Client: Which surface of shikimate dehydrogenase does this antibody Fv cover?

Target: MVSGFTQVVAVIGHPITQVKSPENFNRYFAGQGQDSVMIPVDIVPEAVADYLNALRGWQNMSGVLVTVPHKQRVASLVDELTPRARHLNAVNVVRKLPDGRLQGDMLDGVGFLLAAKMRGFQACGKKSAAVRLRRA

Starting Fv: VH: EVQLVESGGGLVQPGGSLRLSCAASGFDFEAYGMHWVRQAPGKGLEWVASILVFFGTTYYADSVKGRFTISADTSKNTAYLQMNSLRAEDTAVYYCARDIDGDDGWFYLAYWGQGTLVTVSS VL: DIQMTQSPSSLSASVGDRVTITCRASQSIYNNLAWYQQKPGKAPKLLIYSADILQSGVPSRFSGSRSGTDFTLTISSLQPEDFATYYCQQTFSNLPTFGEGTKVEIK

Consultant: It covers the loop and helix from Q18 to Y28, the region from T67 to K71, and the stretch from D108 to L114. Target residues have no prefix; H: and L: mark the antibody's heavy and light chains, each numbered sequentially. All structures and binding effects here are computed predictions, not laboratory measurements.

Client: What does H:D101Y/H:G105T do in CDR-H3?

Consultant: It is predicted to bind better and becomes the template. H:Y101 gives up the aspartate's salt bridge with K71 to pack against M106, while H:T105 reaches Q18, where glycine had no steady contact. The pose shifts, moving H:D104 from T67 to V19 and the K20 backbone. Added packing may help, but neither mutation can be credited alone.

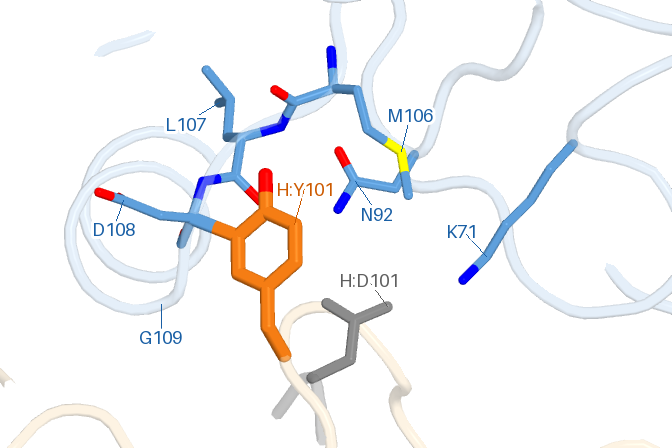
H:D101Y near K71 and M106, with the old side chain gray, the new one orange and target residues blue. These views use one predicted model apiece and draw its polar contacts as dashes; some don't hold up in repeat predictions, and the text doesn't count them.

Client: And H:Y59R/L:Y30L, in CDR-H2 and CDR-L1?

Consultant: Predicted affinity decreases, so the template stays. H:Y59 lay against K20, but arginine finds no stable partner, perhaps because the positive charges repel. L:L30 still touches P15, as the tyrosine did.

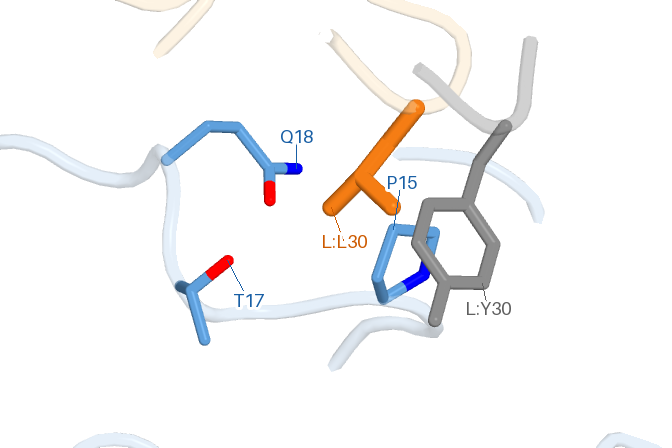
L:Y30L beside P15, T17 and Q18.

Client: How about H:F55Y/H:D104E, in CDR-H2 and CDR-H3?

Consultant: The pair underperforms in silico and is dropped. H:Y55 keeps N24 and F25 but loses L113, and H:T57 loses a hydrogen bond to R27. The longer H:E104 retains the aspartate's bonds to K20 and S21 and adds contacts, including T67. The added hydroxyl may suit the greasy patch poorly, though that is not isolated.

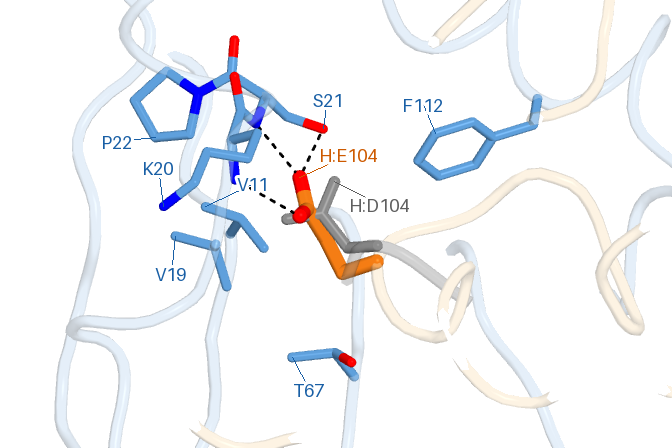
H:D104E among V19, K20, S21 and T67.

Client: What about H:D28R/L:P96A, in CDR-H1 and CDR-L3?

Consultant: Predicted affinity increases, and both mutations enter the template. H:R28 still packs against V110 and adds a salt bridge with D108, plausibly replacing repulsion between acids with attraction. H:Y32 also settles against D108. Neither residue at L:96 holds a target contact, so any contribution there is unexplained.

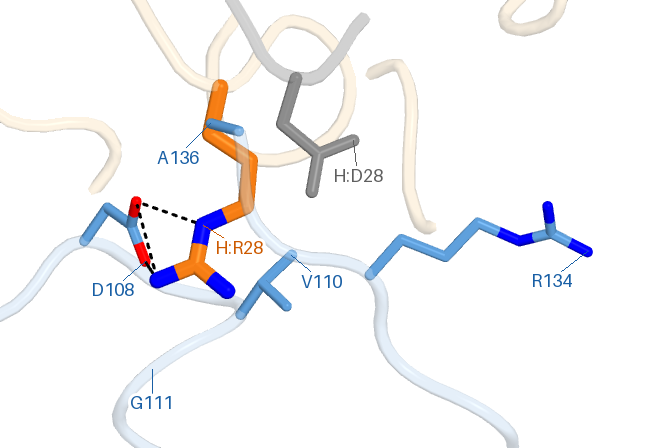
H:D28R near D108 and V110.

Client: Next is H:E30M/L:Y30T, in CDR-H1 and CDR-L1.

Consultant: That is predicted to bind worse, and we keep the template. H:E30 only grazed V110 and R134, whereas methionine packs against V110. L:T30 preserves the P15 contact. Losing a charge near R134 or a broad ring beside proline could matter, but the contacts give no clear answer.

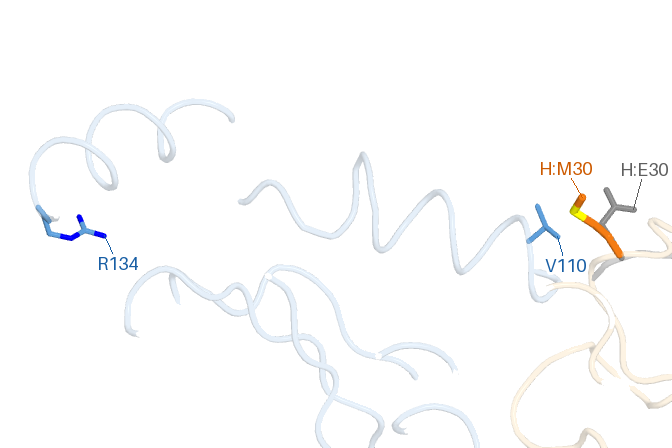
H:E30M with V110 and R134.

Client: What happens with H:Y101Q/H:D103S in CDR-H3?

Consultant: It underperforms the template in silico and is set aside. H:Q101 trades packing on M106 for a hydrogen bond to the L107 backbone. H:S103 bonds to S21, abandoning the aspartate's salt bridge with K71 and hydrogen bond to N92. The pose shifts, and H:D104 leaves the K20 and S21 backbone for T67 and K71. The new polar contacts apparently fail to compensate.

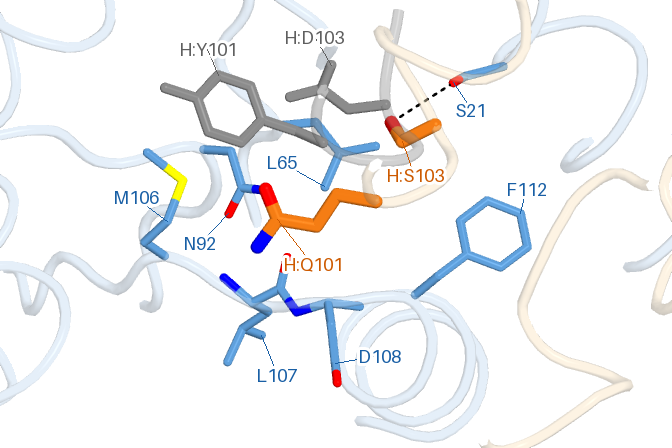
H:Y101Q/H:D103S amid S21, N92, M106 and L107.

Client: And H:L52G/L:N31L, in CDR-H2 and CDR-L1?

Consultant: Predicted affinity decreases sharply, so neither is kept. The complex cannot be modelled reliably. H:L52 merely brushed N24 and L:N31 had no stable contact, so direct interactions explain little. Either residue might support its loop's shape.

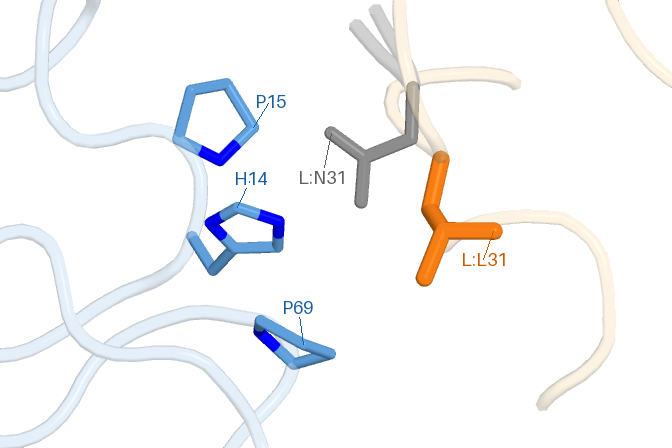
L:N31L near H14, P15 and P69.

Client: What does H:A31G/L:T91V give, in CDR-H1 and CDR-L3?

Consultant: It outperforms the template in silico and replaces it. H:A31 rested against D108 and V110; glycine instead forms a backbone-to-backbone hydrogen bond with G109. Removing the methyl may let the chains approach more closely. L:V91 loses the threonine's faint touch on Q18, and its share of the gain is unknown.

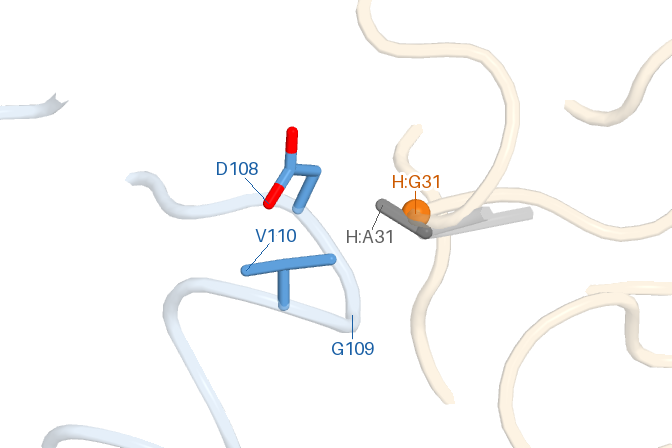
H:A31G beside D108, G109 and V110.

Client: How does H:R28M/H:T105S fare, in CDR-H1 and CDR-H3?

Consultant: It is predicted to bind far worse and is discarded. Methionine keeps V110 but cannot form the salt bridge with D108. H:S105 bonds to K71, which threonine only skimmed. H:Y101 comes off K71 and takes over the G109 backbone bond from H:G102. The missing charge is a plausible cause, alongside this rearrangement.

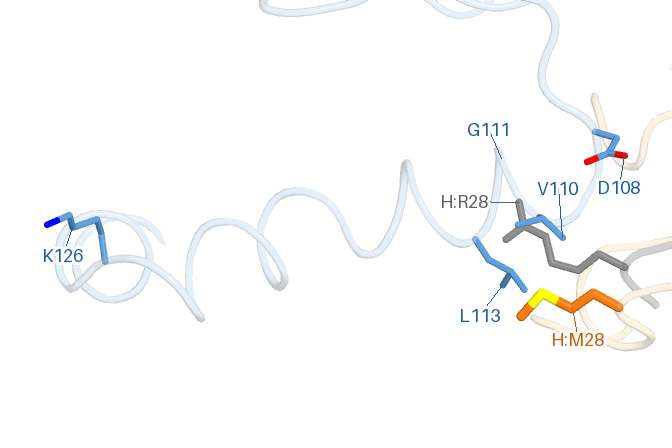
H:R28M near D108 and V110.

Client: And H:G31T/H:F54G, in CDR-H1 and CDR-H2?

Consultant: Predicted affinity decreases, leaving the template in place. H:T31 touches G109 but loses the backbone bond, while removing the H:F54 ring gives up packing against Y28 and L113. The H:R28 salt bridge goes too. Crowding at one site and lost hydrophobic cover at the other could both contribute.

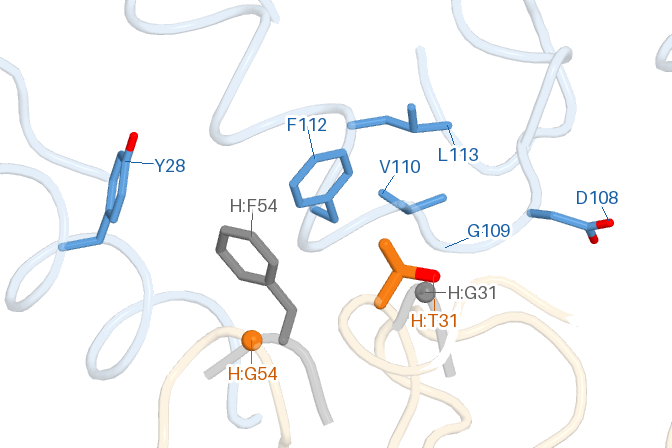
H:G31T/H:F54G with Y28, G109 and L113.

Client: What about H:F55L/H:D103Y, in CDR-H2 and CDR-H3?

Consultant: This underperforms badly in silico and is not adopted. Leucine retains the phenylalanine's contacts with N24, F25 and Y28. H:Y103 packs against L65 and still bonds to N92, but the K71 salt bridge disappears, as does the H:G102 bond to G109. A bulky neutral ring seems a poor substitute for the small acid.

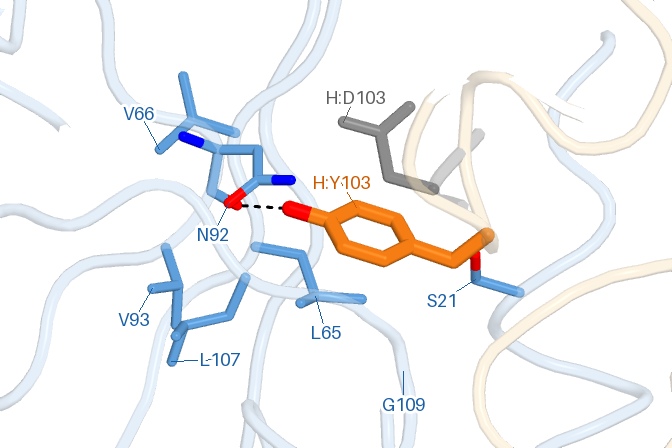
H:D103Y among L65, N92 and G109.

Client: Next, H:Y32N/L:V91T, in CDR-H1 and CDR-L3?

Consultant: The pair is predicted to bind worse, so the template stands. Asparagine loses the ring's packing against D108, probably through shorter reach, and H:Y101 slips off K71. Position L:91 returns to its starting threonine, with no steady contact before or after.

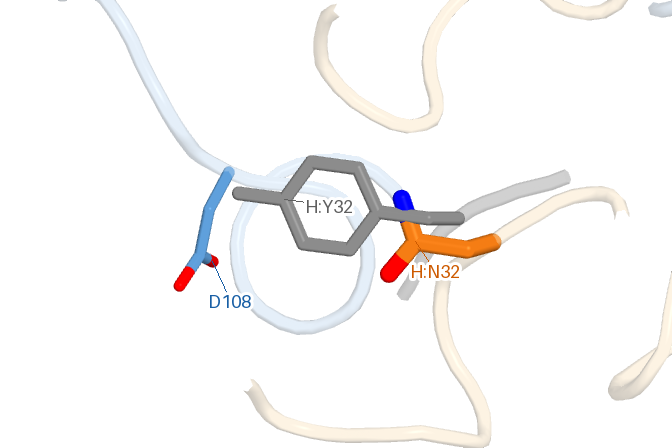
H:Y32N beside D108.

Client: What comes of H:Y59I/H:F107L, in CDR-H2 and CDR-H3?

Consultant: Predicted affinity decreases, and both are dropped. Each ring lay against K20, and neither replacement does. H:W106 loses K20 too, though L:N94 picks it up. Aromatic faces may cradle lysine's long chain and charged tip better than branched aliphatic groups.

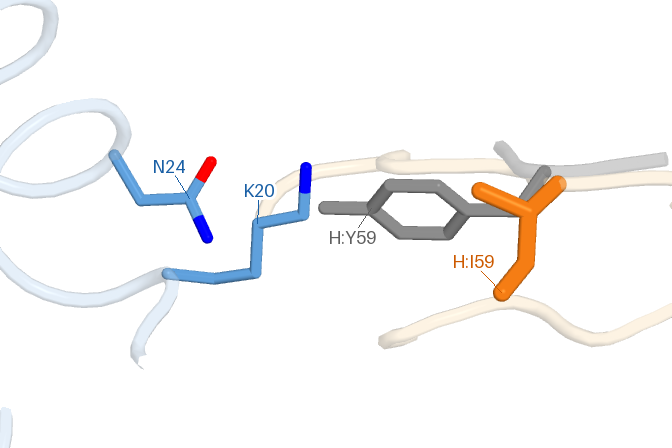
H:Y59I near K20 and N24.

Client: And H:G31M/H:F55M, in CDR-H1 and CDR-H2?

Consultant: It is predicted to bind much worse, so nothing carries forward. No dependable pose emerges, leaving the new contacts unknown. In the template, H:G31 bonds to G109 and H:F55 sits against N24, F25 and Y28. Methionine may be too large for the former site and too flexible for the latter.

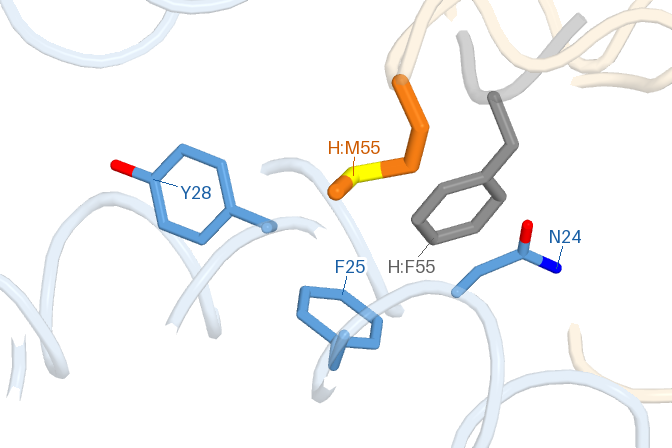
H:F55M with N24, F25 and Y28.

Client: How about H:G102V/L:Y30F, in CDR-H3 and CDR-L1?

Consultant: It underperforms in silico, and the template is retained. Valine loses the glycine's backbone bond to G109, while L:F30 stays on P15. The pose shifts, separating H:R28 from D108 and V110, and H:Y59 from K20. A branched side chain may obstruct the close backbone approach.

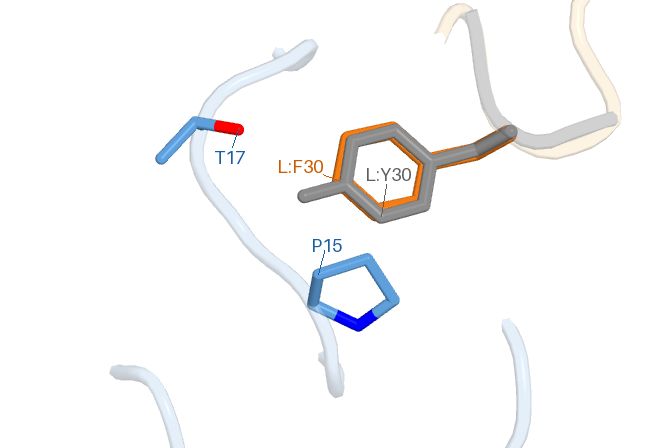
L:Y30F near P15 and T17, with the old binder laid onto the new pose.

Client: What does H:G31F/H:G102I do, in CDR-H1 and CDR-H3?

Consultant: Predicted affinity decreases steeply, and the pair is rejected. Both glycine bonds to G109 vanish. H:F31 bonds to the V110 backbone and packs against V110 and L114, while H:I102 finds no lasting partner. The pose moves, again detaching H:R28 and H:Y59. The extra bulk appears to cost more than its packing returns.

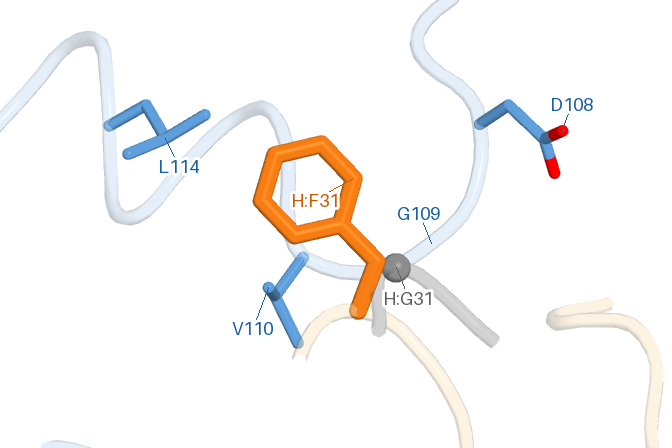
H:G31F beside G109, V110 and L114.

Client: And H:Y32I/H:D103N, in CDR-H1 and CDR-H3?

Consultant: That is predicted to bind far worse, so the template holds. H:I32 loses the D108 contact. H:N103 exchanges K71 and N92 for L65 and a backbone hydrogen bond to S21. H:D104 takes up K71, but H:G102 lets go of G109. Asparagine nearly matches aspartate in size, suggesting that charge matters, although H:Y32I may share the blame.

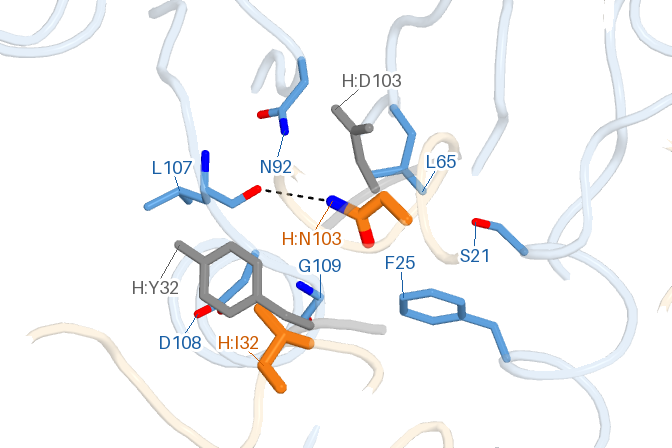
H:Y32I/H:D103N among S21, L65, N92 and D108.

Client: Which design comes out best overall?

Consultant: The template from round eight, carrying H:D28R/H:A31G/H:D101Y/H:G105T/L:T91V/L:P96A. It is predicted to bind far better than the starting Fv, with a confidently modelled interface.

Final Fv: VH: EVQLVESGGGLVQPGGSLRLSCAASGFRFEGYGMHWVRQAPGKGLEWVASILVFFGTTYYADSVKGRFTISADTSKNTAYLQMNSLRAEDTAVYYCARDIYGDDTWFYLAYWGQGTLVTVSS VL: DIQMTQSPSSLSASVGDRVTITCRASQSIYNNLAWYQQKPGKAPKLLIYSADILQSGVPSRFSGSRSGTDFTLTISSLQPEDFATYYCQQVFSNLATFGEGTKVEIK

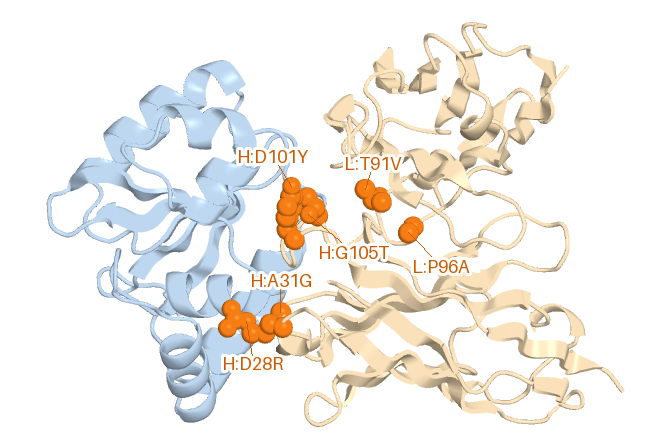
The final complex, with the target pale blue, the binder pale orange and side chains that differ from the start as orange spheres.

Client: What does this target want from a binder?

Consultant: Every round paired mutations, so individual preferences are inferences. The predictions favor complementary charges: arginine at H:28 facing D108, and aspartate at H:103 engaging K71 and N92. They favor glycine at H:31 and H:102, where both backbones bond to G109, and a short acid at H:104 against the K20 and S21 backbone.

Around these, they favor aromatic rings: H:F54 and H:F55 on the helical patch of N24, F25, Y28 and L113; H:Y59, H:W106 and H:F107 around K20; H:Y32 on D108; H:Y101 on K71 and M106; and L:Y30 on P15.

They argue against crowding G109, neutralizing H:28 or H:103, or trading those rings for smaller or more flexible side chains. Extra contacts are no guarantee of higher predicted affinity, especially when they displace these anchors.